# Reshaping an antibody Fv against a Trp operon repressor homolog

The antibody covered a largely helical patch on a bacterial Trp operon repressor homolog. This surface mixed charged and hydrophobic side chains, with an adjoining loop at its edge. All structures and binding outcomes described here were computed rather than measured.

Target sequence: MKPHWHKFLSLCLKAKNQTELSQLLDCFLTIEEKNDIADRYTIIQELLKEKLTQRDIALKYHVSIAKITRGSNALKSLSDNTIQFLKKNMVS

Starting Fv: VH: QVQLQQSGAELMKPGASVKISCKATGYSFTSYSMAWVKQRPGHGLEWIGEIFQSSGGTNYNEKFKGKATFTADTSSNTAYMQLSSLTSEDSAVYYCARSSRHQQGLAYWGQGTTLTVSS VL: DIQMTQTTSSLSASLGDRVTISCRASQDIEKILNWYQQKPDGTVKLLIYYANKLQSGVPSRFSGSGSGTDYSLTISNLEQEDIATYFCQQAASLRLTFGGGTKLEIK

This is the structural model for those sequences.
Amino acid sequence: MKPHWHKFLSLCLKAKNQTELSQLLDCFLTIEEKNDIADRYTIIQELLKEKLTQRDIALKYHVSIAKITRGSNALKSLSDNTIQFLKKNMVS
Amino acid sequence: QVQLQQSGAELMKPGASVKISCKATGYSFTSYSMAWVKQRPGHGLEWIGEIFQSSGGTNYNEKFKGKATFTADTSSNTAYMQLSSLTSEDSAVYYCARSSRHQQGLAYWGQGTTLTVSS
Amino acid sequence: DIQMTQTTSSLSASLGDRVTISCRASQDIEKILNWYQQKPDGTVKLLIYYANKLQSGVPSRFSGSGSGTDYSLTISNLEQEDIATYFCQQAASLRLTFGGGTKLEIK
């Protein structure tokens, strides 16, 4: 992990609302990178719901199979506590 | 025990339609998708498409749009493929196969249904 | 469409041999590659998924490797029951494609 990753996280925690965080992230993320993050959010949400198959997610949301596979692998690396946090906050 | 049982062999005339069934047992039918695969002698395996039983969505190989139509009956846990306007090129063995939710592979296959289209 | 090529259509080997079957994709498929076995009676089984992960119930003498565009299936200690045709298949796109198959014969 590059050392400035932690500095970036600390900077994000200083934003007081969504507007400030969005303006901050405009400095660090291109439009394409933001779209990739939004796609990842959708993929993680659908994977946690456990309703649609991975191929159905790809078809429904027009996201690549590669992105879904990477999202699925990212979930497998998370602690149980992180998974429960995501389920609570991303899946109603 | 996951099992896919396909309907029996069919002998058909050109221009007719046929409907091949695939009955699923041993798993939650609506939690997975069902793929259909064609195998002609000398042509290997050809993916026709799939149906997502929970959403009702379908995904067809462009080559088979207009030829194949997928349906599913969740009350009987049975997937169907209808082939229309049959020609001799439709003579093949047809398989149903269950897709994995997370593996991207076809983990379980039916026994195959032989279709012969003869004049 | 992503084209999958198995240049060896037929392969002959002796019992106990180690056999390697090759598969090439027309573009990078990021290891989203599966291997299937089709027995002479038509029975099809998934052997390997995600390039190198062994499907449940498949003997450990089967293994897969590769990345990018080049993949292979290895069968160590060949047995009589391994007489079959072996297919690679990419799932990196919504449109699945298979390789042409490699028929394995013992003798």

The prefixes H: and L: mark the binder's heavy and light chains, each numbered sequentially, and residues without a prefix belong to the target.

In the starting model, H:Glu50 formed a salt bridge with Arg55, while H:Phe52, L:Leu94 and L:Leu96 packed against the same arginine. H:Arg101, H:His102 and H:Gln104 hydrogen-bonded to Gln54, and L:Glu30 paired with Arg70. Each mutant was built from and compared with the parent sequence, meaning the best design up to that point.

## H:E50I and L:I32V

Within the binder, the H:E50I and L:I32V replacements sharply decreased predicted affinity. In the parent sequence, H:Glu50 had paired with Arg55, and L:Ile32 had rested against Ile65 and Thr69. The mutant could not be placed reliably on the target. Losing the negative charge was a plausible cause, but its effect could not be separated from that of the shorter valine.

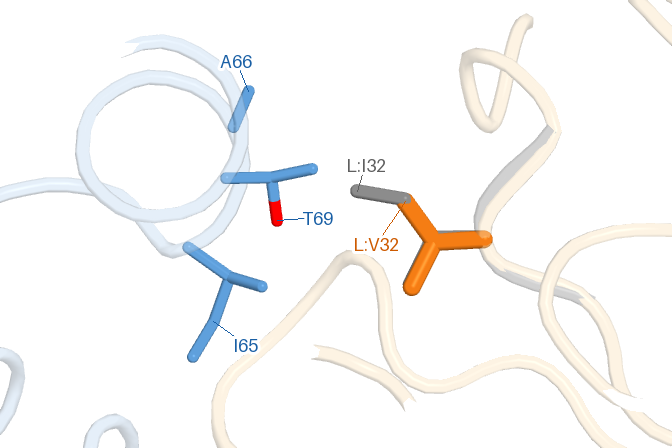
L:I32V is shown near Ile65, Ala66 and Thr69, overlaid on the parent's pose, with the old side chain gray, the new one orange and target residues blue. In every panel, a dashed line is a polar contact in that particular model; a bond that most other predictions lack is treated as absent in the text.

## H:Q104M

By the prediction, H:Q104M was a loss for binding. The glutamine, in CDR-H3, had hydrogen-bonded to Gln54. Methionine is similar in length but lacks the amide, which may have mattered, although no dependable pose emerged to show its contacts.

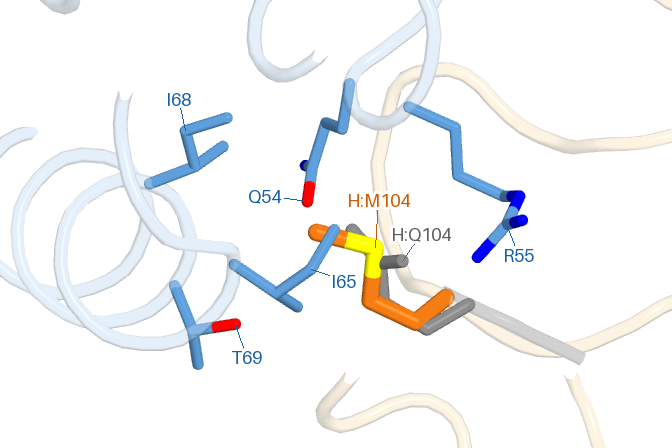
H:Q104M is shown with Gln54, Arg55, Ile65, Ile68 and Thr69.

## H:Q104F

The H:Q104F mutant looked, in the model, like a far worse binder than the parent sequence. Phenylalanine likewise could not keep the hydrogen bond to Gln54, and it added a rigid ring. The pose was again uncertain, so a poor fit for hydrophobic side chains here was only an inference.

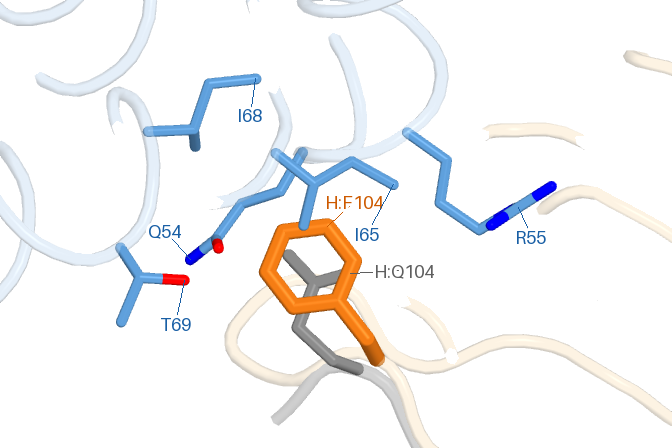
H:Q104F is shown with Gln54, Arg55, Ile65, Ile68 and Thr69.

## H:S54Y

With H:S54Y, the Fv was predicted to bind the target more readily. The small CDR-H2 serine had only grazed Lys51, Leu52 and Asp56, whereas tyrosine packed against Lys51 and Leu52. An aromatic ring can cover both a leucine and the hydrocarbon stem of a lysine, and this apparently outweighed the loss of contact between L:Ile32 and Ile65. The mutant became the parent sequence.

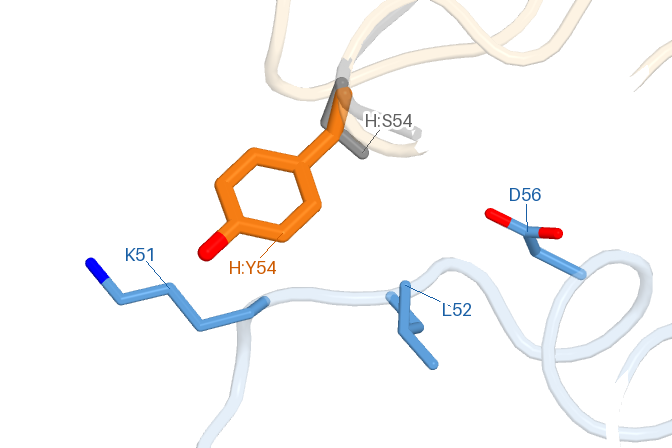
H:S54Y is shown with Lys51, Leu52 and Asp56.

## H:R101F

The H:R101F replacement decreased the computed affinity. The CDR-H3 arginine had donated hydrogen bonds to the backbone of the target's Glu50, Lys51 and Leu52. Phenylalanine lay against those residues and Thr53 and kept the main-chain bond to Gln54, while L:Ile32 gained contact with Ile65 and Ala66. The extra packing seemingly did not compensate for leaving the loop's carbonyls without their donor.

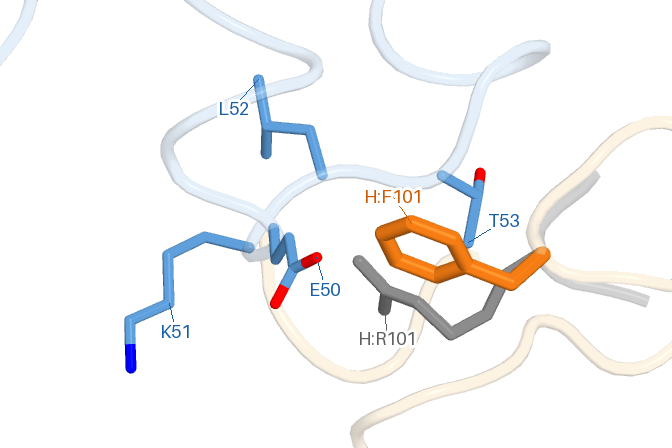
H:R101F is shown with the target's Glu50, Lys51, Leu52 and Thr53.

## H:Q104F in the H:Tyr54 background

In this setting, H:Q104F was a predicted loss for binding. H:Gln104 no longer held a steady target contact, so a broken glutamine hydrogen bond could not be the explanation. The ring packed against Gln54, Arg55 and Ile65, and L:Ile32 reached Ile65. However, the main chain of H:Arg101 traded its bond with the Gln54 backbone for a different bond to that residue, suggesting that the ring disturbed CDR-H3.

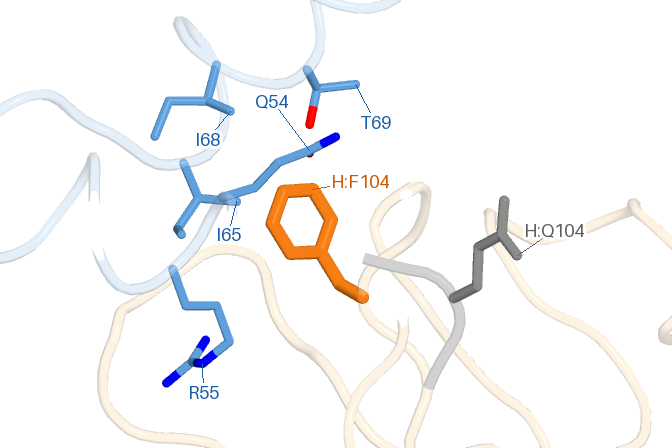
H:Q104F is shown among Gln54, Arg55, Ile65, Ile68 and Thr69.

## H:R101G and H:H102K

The mutant carrying H:R101G and H:H102K looked like a much weaker binder in the prediction. H:Arg101 had gripped the target's loop backbone, and H:His102 had hydrogen-bonded to Gln54. No trustworthy pose was found after the change. Glycine removes the donor side chain and can loosen a loop, while lysine adds a flexible charge, so either replacement could have contributed.

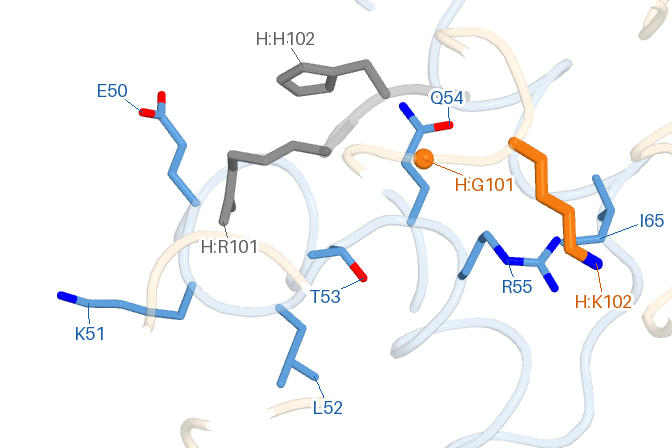
H:R101G and H:H102K are overlaid on the parent's pose, near target residues Glu50 through Arg55 and Ile65.

## H:E50Q

Carrying H:E50Q, the Fv was expected to bind far less readily, and its position on the target became uncertain. Glutamine keeps nearly the shape of glutamate but is neutral. This single replacement therefore pointed to the salt bridge with Arg55 as the likely requirement, consistent with the earlier isoleucine mutant.

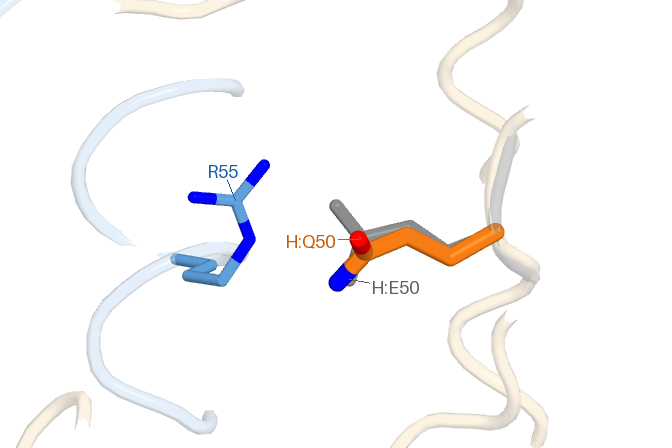
H:E50Q is overlaid on the parent's pose beside Arg55.

## H:G57L

The H:G57L replacement left predicted affinity essentially unaltered. The CDR-H2 glycine had made no lasting contact, and leucine reached Leu59 and Lys60. The contacts did not explain why this added packing brought no benefit, and glycine was retained.

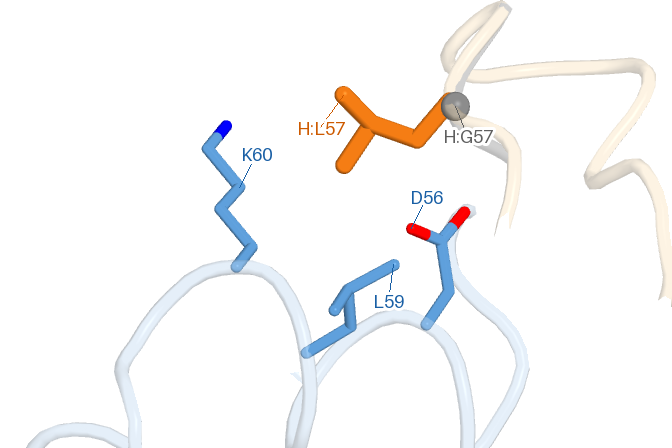
H:G57L is shown with Asp56, Leu59 and Lys60.

## H:H102N and L:L96I

Together, H:H102N and L:L96I were a computed gain for binding. Asparagine only brushed Gln54, where histidine had made a hydrogen bond, and isoleucine in CDR-L3 packed against Arg55 as leucine had. These contacts did not account for the improvement, and neither replacement could be credited alone. Both entered the parent sequence.

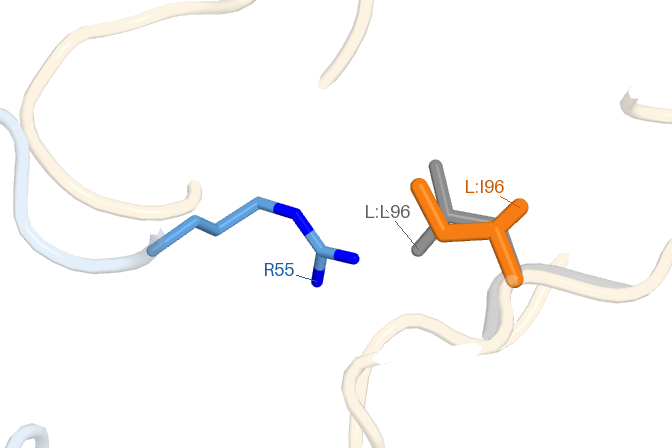
L:L96I is shown beside Arg55.

## H:Q104F in the H:Asn102 and L:Ile96 background

Modelled here, the H:Q104F mutant looked like a worse binder than the parent sequence. The ring again met Gln54, Arg55 and Ile65, where glutamine had no steady contact, but neighbouring H:Gln103 lost its packing against Gln54 and Ile65. As before, the ring appeared to win contacts at the expense of its own loop.

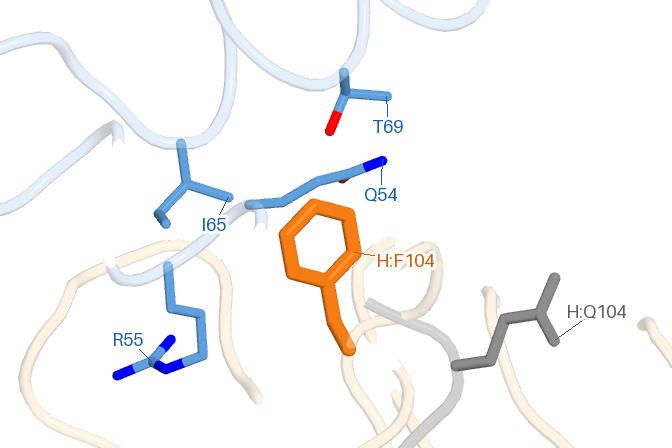
H:Q104F is shown with Gln54, Arg55, Ile65 and Thr69, with the parent laid onto the mutant's pose.

## H:S31K

With H:S31K, the Fv was predicted to bind about as before. Both serine and lysine at this CDR-H1 position made only glancing contact with Thr53, so the new charge probably found no partner. Serine was kept.

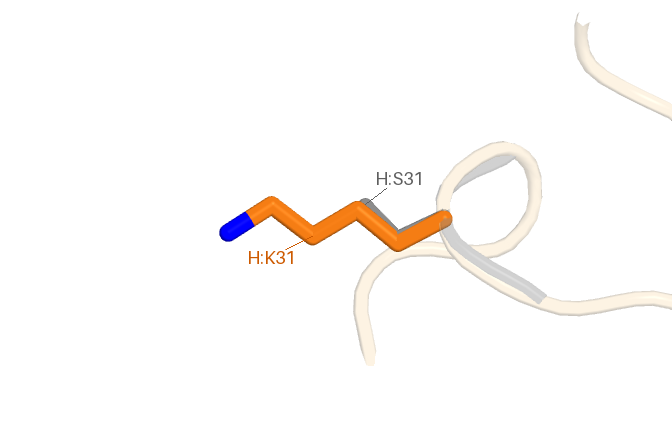
H:S31K is shown with no target residue near enough to be drawn.

## H:R101F in the H:Asn102 and L:Ile96 background

Within this binder, H:R101F decreased the expected affinity. Packing along the target's Glu50 to Thr53 again replaced the arginine's side-chain hydrogen bonds, while the main-chain bond to Gln54 survived. H:Gln103 also lost contact with Ile65. The repeat supported the inference that this loop preferred a hydrogen-bond donor to a hydrophobic cover.

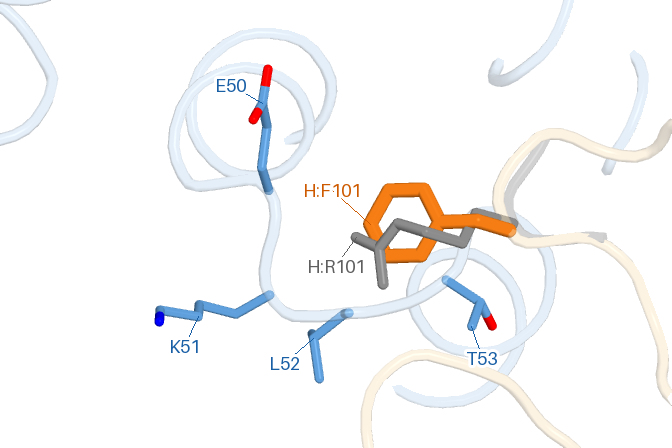
H:R101F is shown against the target's Glu50, Lys51, Leu52 and Thr53.

## L:S93T

By the calculation, L:S93T made no real difference to binding. This CDR-L3 residue hydrogen-bonded to Arg55 through its backbone, which threonine did equally, so the extra methyl group presumably mattered little. Serine remained.

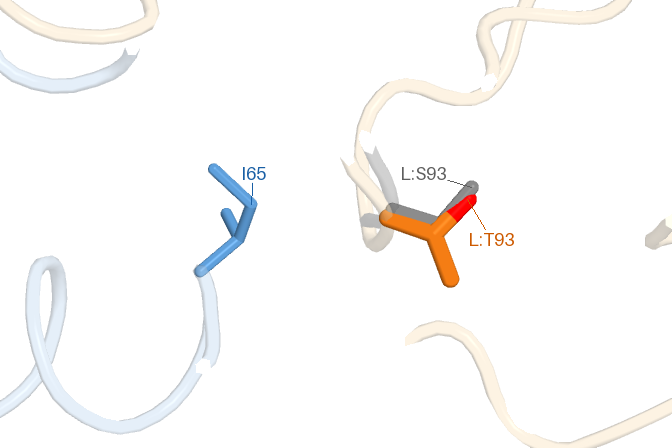
L:S93T is shown near Ile65.

## H:S99E

The H:S99E mutant looked, in the prediction, like a better binder than the parent sequence. The CDR-H3 serine had no persistent target contact, whereas glutamate formed a salt bridge with Arg55. H:Glu50 stopped packing against that arginine but kept its own salt bridge. A guanidinium group can engage carboxylates on different sides, which probably explained the gain. The replacement was kept.

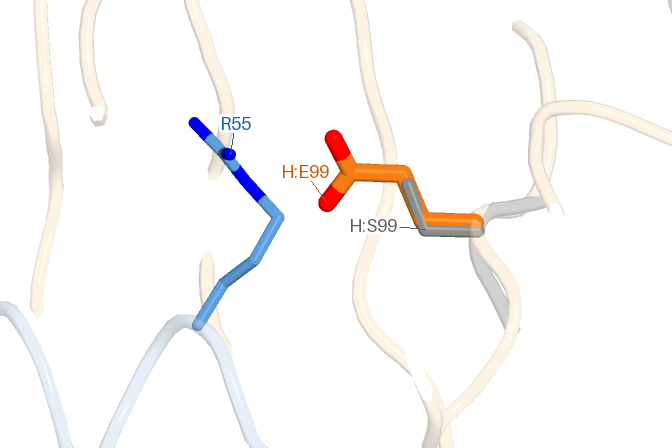
H:S99E is shown beside Arg55.

## The resulting design

The best design carried H:S54Y, H:S99E, H:H102N and L:L96I. It was predicted to bind far better than the starting Fv, with moderate confidence in the modelled interface.

Final Fv: VH: QVQLQQSGAELMKPGASVKISCKATGYSFTSYSMAWVKQRPGHGLEWIGEIFQYSGGTNYNEKFKGKATFTADTSSNTAYMQLSSLTSEDSAVYYCARESRNQQGLAYWGQGTTLTVSS VL: DIQMTQTTSSLSASLGDRVTISCRASQDIEKILNWYQQKPDGTVKLLIYYANKLQSGVPSRFSGSGSGTDYSLTISNLEQEDIATYFCQQAASLRITFGGGTKLEIK

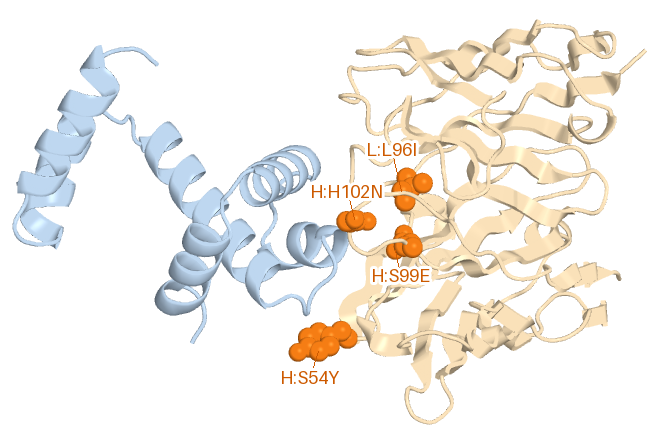
The final complex is shown with the target pale blue, the binder pale orange and the side chains that differ from the start as orange spheres.

## What the target favored

The predictions favored an interface built around Arg55. Acidic side chains at H:50 and H:99 paired with its charge, hydrophobic H:Phe52, L:Leu94 and L:Ile96 packed against it, and the backbones of L:Ser93 and L:Leu94 hydrogen-bonded to it. At the adjoining loop, they favored an aromatic ring at H:54 over Lys51 and Leu52, and an arginine at H:101 bonding to the target's backbone.

Other polar contacts completed the final model, although they were not tested by replacement: H:Ser55 with Asp56, H:Gln103 with Gln54 and Thr69, and L:Glu30 with Arg70. The replacements tried at H:31, H:57 and L:93 changed little.

The predictions disfavored neutralizing H:Glu50, exchanging H:Arg101 for phenylalanine, and placing methionine or phenylalanine at H:104. Added packing appeared useful only where it left the polar contacts and the arrangement of CDR-H3 intact.